A nanobody against a DUF2294 domain-containing protein

The target, a DUF2294 domain-containing protein from Actinomycetota: MAIADGPLDGEALLSAITDAMIGLHERYYHRPPVTAKCQLMGDDLLACVLGSVYTDVEKTLIEIERAPIVQDNRNAFQRAMEGRFISAVETLSGRAVVLFISSHNIGPDLEVELFFFADPP

The starting binder, a 118-residue nanobody: QVQLVESGGGLVQPGGSLRLSCAASGFTFTNAYMNWYRQVPGQGLEWVTSINLSGETFYADSVKGRFTVSRDNPKSTVSLQMNSLKPEDTGVYYCMAIDLGIDVEKHWGQGTQVTVSS

The two are predicted to dock like this:
Amino acid sequence: MAIADGPLDGEALLSAITDAMIGLHERYYHRPPVTAKCQLMGDDLLACVLGSVYTDVEKTLIEIERAPIVQDNRNAFQRAMEGRFISAVETLSGRAVVLFISSHNIGPDLEVELFFFADPP
Amino acid sequence: QVQLVESGGGLVQPGGSLRLSCAASGFTFTNAYMNWYRQVPGQGLEWVTSINLSGETFYADSVKGRFTVSRDNPKSTVSLQMNSLKPEDTGVYYCMAIDLGIDVEKHWGQGTQVTVSS
């Protein structure tokens, strides 16, 4: 028998999403974030904060005052990766994502990923 | 071919214990977030417990303190120790793996029956 929708719930869901975000970063940036925390705010907003995300090359560019290059590159990569982030969250939560917002900060070294869910049926 | 094979189900009296096992193959087990679900008669599918990649565990309120999940990465198995069983724990227990590879994928076992009855 096919069991189509076994949703994770509560802390288990947040743990799975956190692991997925770390894994996606490790796979595509070849370096996992050092810290990661995800939280569901209300019923419809998932917020993930990832810390210490920059590669050694990116850190060097920031040190020689080329931070805008790092920001542009991260923004382009996040746009390319958007589908994978959304797909992971939709698969784990069983809920459709209607809006994804991603932002990076140079100092402190933080990335914010926001996933806005569709209303429940 | 991905396979999850549950075992250890059976008939047990209220207050008794059972240990379920799930043997996994066909994917990288250490990349998998492992879960147990149950299908209780007359109800939908219910999440029971999870164990993440680093071994941190999570439990539904209805089983907390009575059930213990564990994983053995070298043997690619996840286990569920069920103590102080109640008639409401009766159901088909399914192992589910969330493969956290390139694309997040869920894999389900075929289930094992647990019956708690006098």

The site was a largely helical surface with an N-terminal loop alongside. The binder's CDR1 and CDR2 met the target helix running from Glu11 to Ala20, its CDR3 reached across to target Arg27, Ala88, Thr91 and Leu92, and its framework lay against the loop around target Gly6. Residues are numbered sequentially along each chain, not by an antibody scheme.

All structures and binding outcomes here were computed, and none was measured. Each mutant was built from and compared with the incumbent, the best design so far. Replacements are always in the binder.

1. The thing to know about F58Y is that it was predicted to weaken the interaction. Phe58, in CDR2, had rested on target Glu11, Ala12 and Ser15. Tyrosine adds only a hydroxyl, but the mutant could not be placed reliably, so that group's effect was unclear.

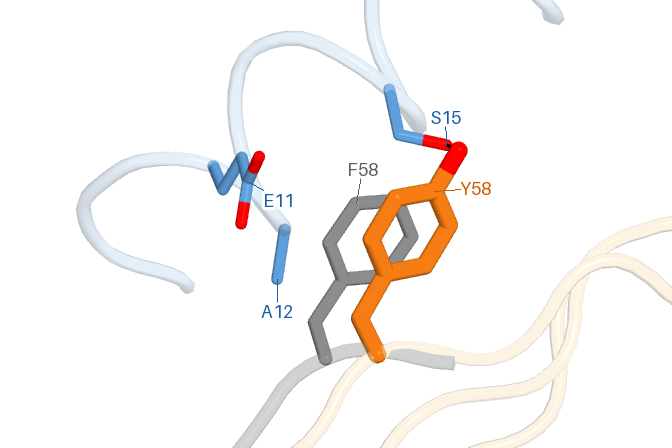
F58Y beside target Glu11, Ala12 and Ser15, with the old side chain gray, the new one orange and target residues blue. Each close-up shows one of several predicted models, with close polar atoms joined by dashes; the text counts only contacts that most of the models share.

2. Edited by N52H+I102D, the binder was expected to bind less strongly. Asn52 in CDR2 had hydrogen-bonded to target Ser15, and Ile102 in CDR3 had leaned on target Arg27. Aspartate might seem a natural partner for arginine, but it gives up nonpolar surface. No dependable pose showed which replacement mattered.

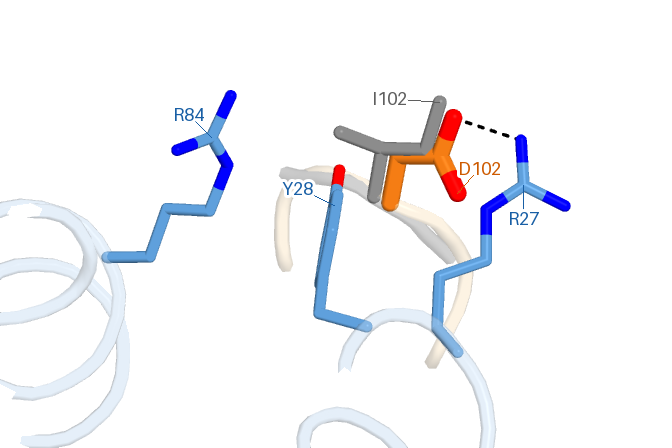
I102D with target Arg27, Tyr28 and Arg84.

3. F58Y+K106R was set against the incumbent, and its predicted binding was worse. Lys106, in CDR3, had lain against target Thr91 and hydrogen-bonded to its backbone. Arginine keeps the charge, but the pose was uncertain, and F58Y had already lost on its own, so arginine could not be blamed.

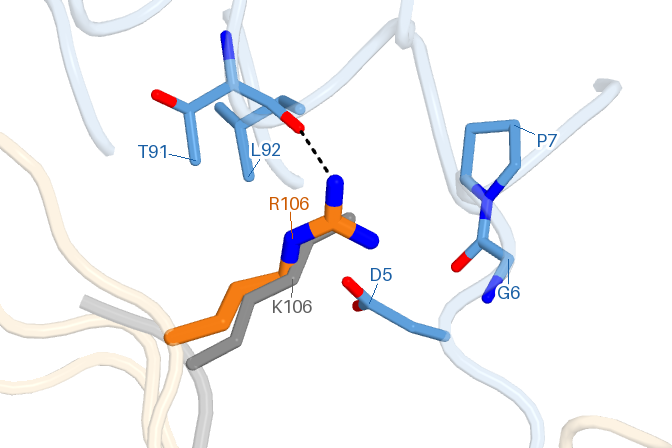
K106R with target Asp5, Gly6, Pro7, Thr91 and Leu92.

4. K106A was modelled as binding less strongly than the incumbent. Alanine is too short to reproduce lysine's packing and hydrogen bond at target Thr91. Although no reliable complex emerged, this lone replacement suggested that the position needed reach.

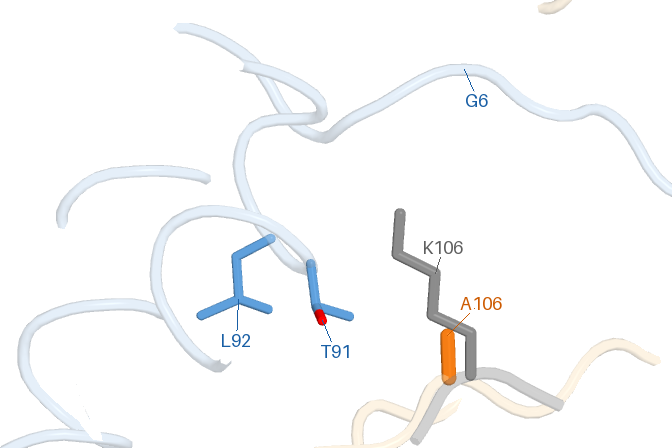
K106A with target Gly6, Thr91 and Leu92.

5. N31R+E56K left the predicted interaction about where it was. Neither Asn31 in CDR1 nor Glu56 in CDR2 had held a steady contact, and Lys56 found none. Arg31 brought a like charge near target Arg27, while binder Ile102 gained packing on target Arg84. The mutant was not kept.

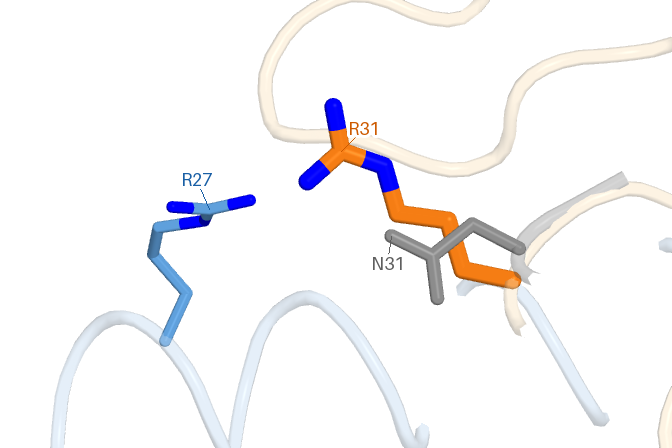
N31R with target Arg27.

6. With S50F+L100R, weaker binding was expected. Ser50 in CDR2 had only grazed target Leu8 and Ala12, while Leu100 in CDR3 had sat on target Asp19 and Ala20. Phenylalanine may have crowded the first spot, or arginine may have suited the second poorly despite the nearby acid. The pose was too uncertain to tell.

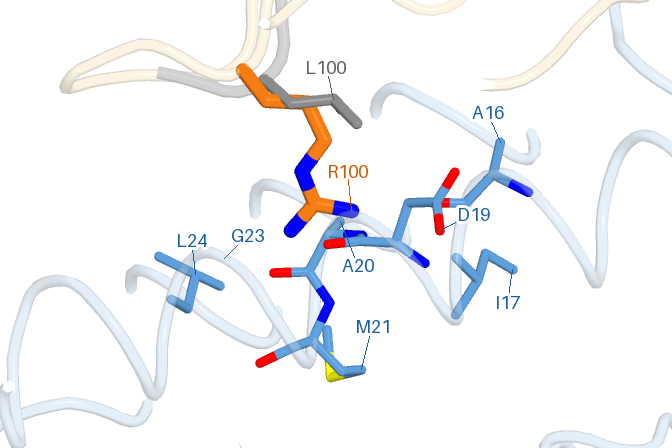
L100R overlaid on the earlier pose, near target Ala16, Asp19, Ala20 and Leu24.

7. N52T+F58H was judged worse in predicted binding. Both original binder residues had touched target Ser15, one by a hydrogen bond and one by packing. Threonine has less reach than asparagine and histidine is more polar than phenylalanine, so either contact may have suffered, though no trustworthy pose confirmed it.

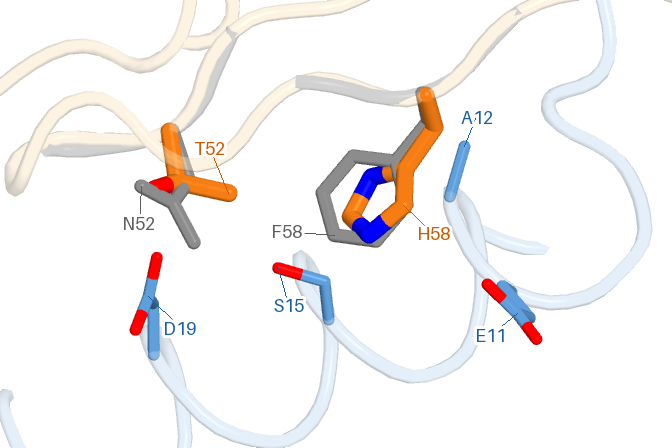
N52T and F58H overlaid on the earlier pose, with target Glu11, Ala12, Ser15 and Asp19.

8. For L53Y+F58G, computed binding fell below the incumbent's. Leu53 in CDR2 had packed against target Asp19. Tyrosine added bulk there, while glycine removed the ring covering target Glu11, Ala12 and Ser15. The missing ring was a plausible cause, but the mutant's placement was unresolved.

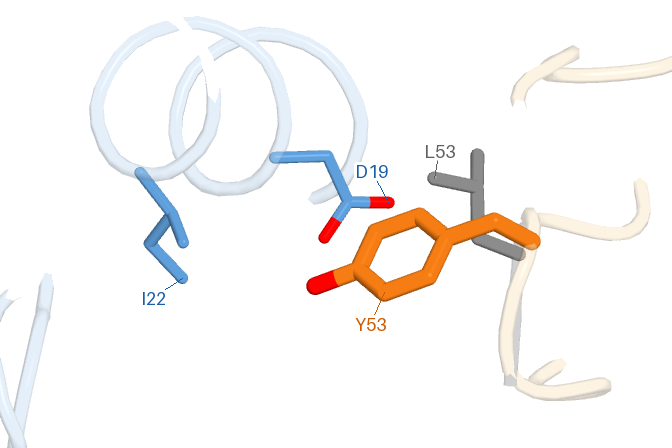
L53Y overlaid on the earlier pose, with target Asp19 and Ile22.

9. N35Y+F58S was predicted to weaken the interaction. Asn35 in CDR1 had just brushed target Leu8, and there may have been no room for tyrosine. Serine, meanwhile, offered little of Phe58's nonpolar surface. Without a credible pose, both explanations remained guesses.

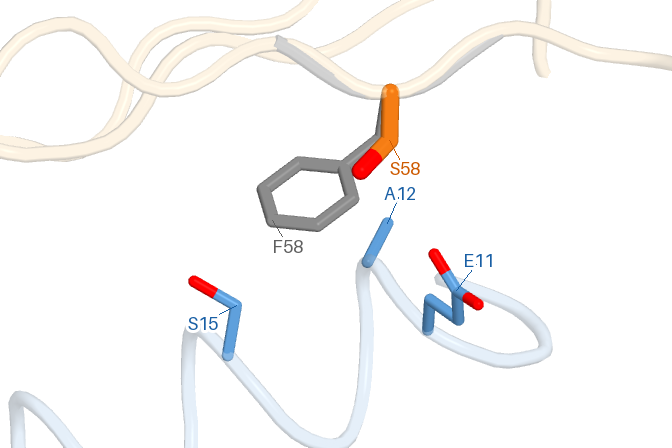
F58S overlaid on the earlier pose, with target Glu11, Ala12 and Ser15.

10. Given S50I+N52T, the binder was expected to hold the target less tightly. Isoleucine put a larger, branched group near target Leu8 and Ala12, and threonine replaced the amide that bonded to target Ser15. Crowding or a lost bond could have been responsible, but the new contacts could not be established.

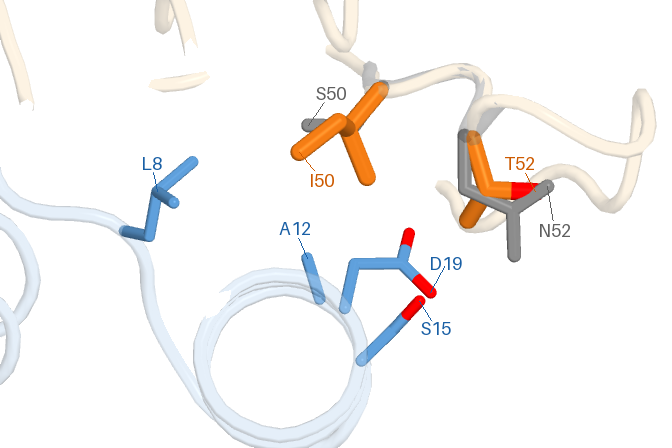
S50I and N52T overlaid on the earlier pose, with target Leu8, Ala12, Ser15 and Asp19.

11. I102W+V104K compared unfavorably with the incumbent in predicted binding. Val104 in CDR3 had nestled against target Ala88, Thr91 and Leu92, a mostly nonpolar patch unlikely to welcome a charge. Tryptophan also added considerable bulk beside target Arg27. The complex was too uncertain to separate the two.

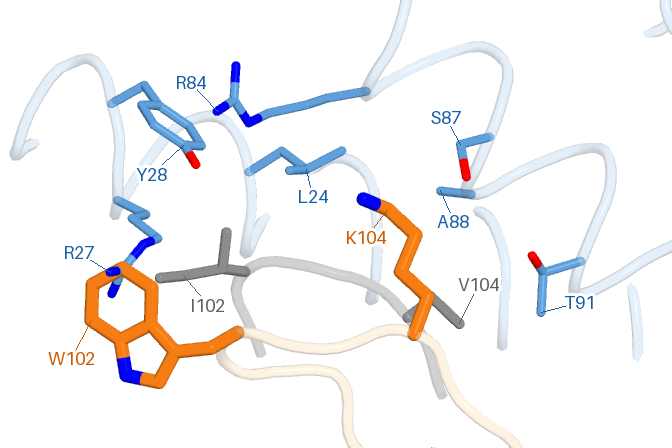
I102W and V104K overlaid on the earlier pose, near target Arg27, Arg84, Ala88 and Thr91.

12. N31Q+M96T was modelled as binding far more strongly, and became the incumbent. Met96, at the base of CDR3, had skimmed target Gly6, and neither Gln31 nor Thr96 made a steady contact. Binder Ile102 gained packing on target Arg84, but that had also happened in mutant 5 without benefit. The contacts did not explain the gain, though an indirect effect on loop shape was possible.

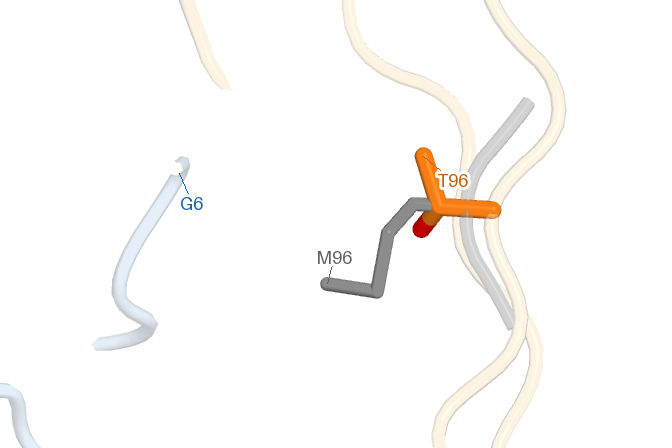
M96T with target Gly6.

13. K106Y strengthened the predicted interaction and was carried forward. In the incumbent, Lys106 had a salt bridge to target Asp5 as well as its contacts with Thr91. Tyrosine lost the bridge but kept the packing and the hydrogen bond to Thr91's backbone, while binder Ile102 slipped off target Arg84. Charge was apparently dispensable, and a rigid ring may have presented the donor better than a flexible chain.

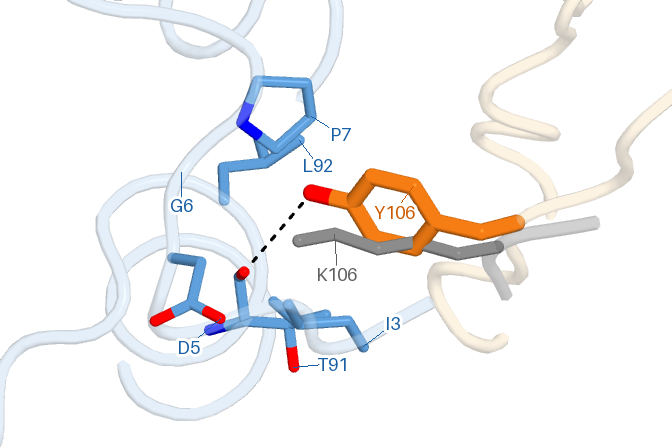
K106Y with target Asp5, Gly6, Thr91 and Leu92.

14. With F58I+Y106F, binding was expected to be weaker. Ile58 kept target Glu11 but lost Ala12 and Ser15. Phe106 still lay on target Thr91 but had no hydroxyl to bond to its backbone. Target Ser15 also switched its hydrogen bond from binder Asn52 to Tyr33, and Asn52 settled against target Asp19. Either replacement could have caused the decline.

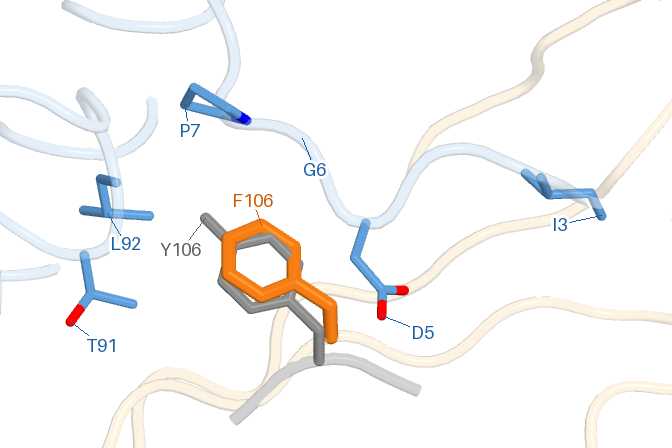
Y106F with target Asp5, Gly6, Thr91 and Leu92.

15. Y33F+I102M was judged better in predicted binding and became the incumbent. In CDR1, Phe33 traded tyrosine's hydrogen bond to the backbone of target Ala12 for packing on that residue, and still covered Leu8, Ser15 and Ala16. Met102 reached both target Arg27 and Arg84, where isoleucine had touched only Arg27. A plain ring may suit that largely nonpolar patch, and a flexible chain may fit along arginine stems, but neither replacement was tested alone.

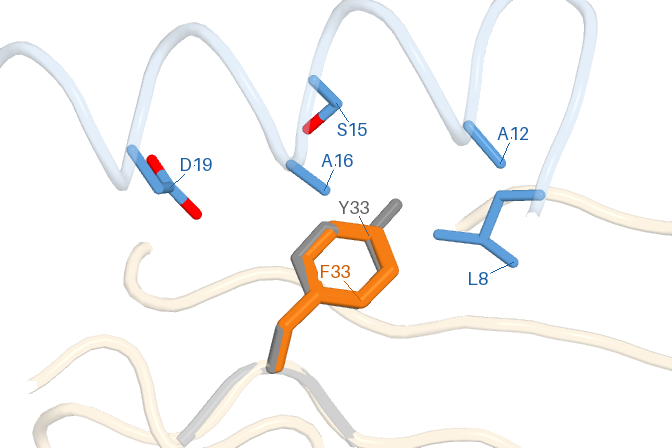
Y33F with target Leu8, Ala12, Ser15, Ala16 and Asp19.

16. A32L was computed to bind about as strongly as the incumbent, and was not kept. Neither alanine nor leucine at this CDR1 position touched the target steadily. Neighboring Phe33 lost its packing on target Ala12, with no evident cost.

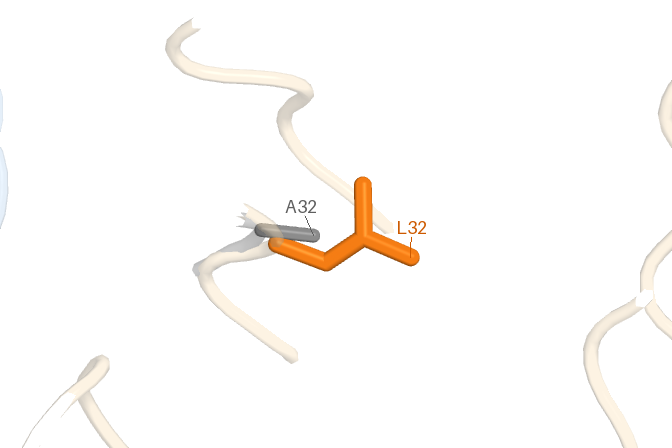
A32L, with no target residue close enough to draw.

17. F58Y+L100I weakened the predicted interaction. Tyr58 retained phenylalanine's contacts and added a hydrogen bond to target Ser15. Ile100 kept target Asp19 and Ala20, and its own backbone still bonded to Arg27, but it no longer reached Leu92. That gap may have mattered, although F58Y had also lost alone. An extra hydrogen bond did not guarantee a better design.

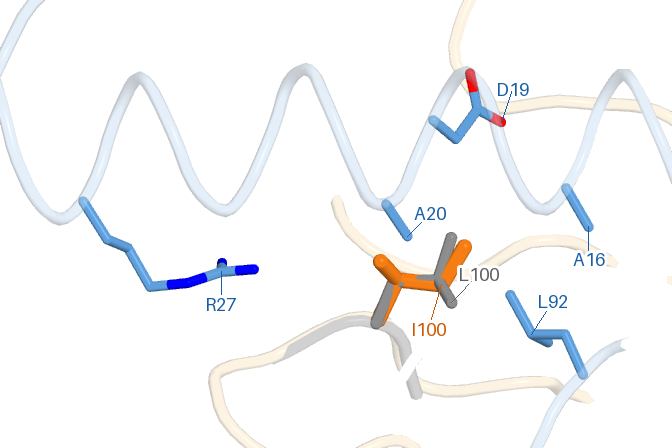
L100I with target Ala16, Asp19, Ala20, Arg27 and Leu92.

18. Edited by E56K, the binder was expected to bind about as strongly, and the incumbent stayed. Neither glutamate nor lysine engaged the target steadily, which probably explains why reversing the charge mattered so little, in line with mutant 5.

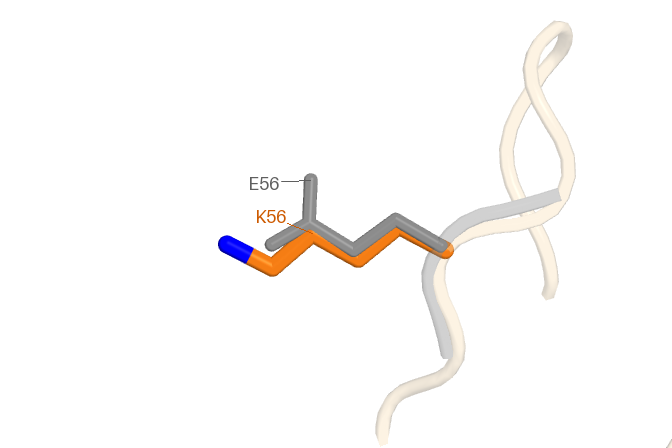
E56K, with no target residue close enough to draw.

19. T30S was judged equivalent in predicted binding and was not adopted. This CDR1 position had no lasting target contact before or after, so losing a methyl group presumably left the interface undisturbed.

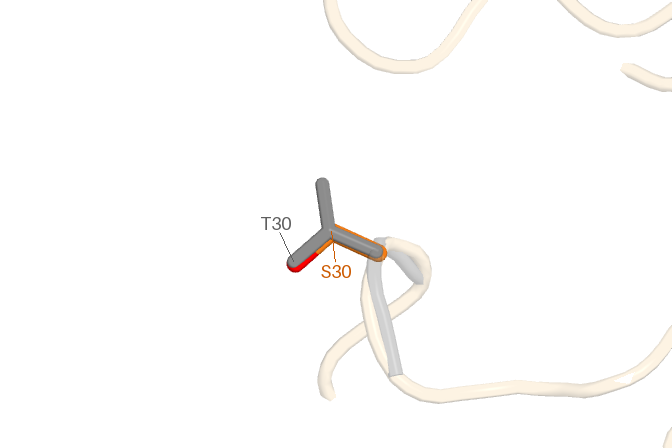
T30S, with no target residue close enough to draw.

The best design was mutant 15, carrying N31Q+Y33F+M96T+I102M+K106Y. It was predicted to bind far better than the start, with a confidently modelled interface.

Its sequence: QVQLVESGGGLVQPGGSLRLSCAASGFTFTQAFMNWYRQVPGQGLEWVTSINLSGETFYADSVKGRFTVSRDNPKSTVSLQMNSLKPEDTGVYYCTAIDLGMDVEYHWGQGTQVTVSS

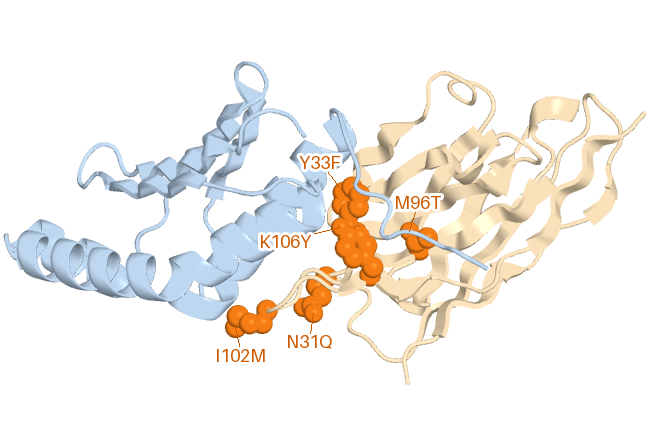
The final complex, with the target pale blue, the binder pale orange and side chains that differ from the start as orange spheres.

Along the target's Glu11 to Ala20 helix, the predictions favored plain aromatic rings at binder positions 33 and 58, with Asn52 bonding to Ser15, Leu53 on Asp19 and framework Trp47 on Leu8 and Ala12. Framework Tyr37 held the backbone of target Gly6.

In CDR3, they favored nonpolar Ile98, Leu100 and Val104 around target Leu92, and flexible Met102 across target Arg27 and Arg84. The final loop also bonded to Arg27 through its backbone, and its Asp103 formed a salt bridge with Arg84. Position 106 did best with tyrosine, which both packed on target Thr91 and bonded to its backbone. Gln31 and Thr96 were favored as a pair, for reasons the contacts left open.

The predictions argued against replacing Phe58 or cutting position 106 down to alanine. More tentatively, since these came in pairs, they discouraged replacing Asn52, adding bulk at 35 or 50, and placing charges at 100, 102 or 104. The replacements tried at 30, 32 and 56 made little predicted difference.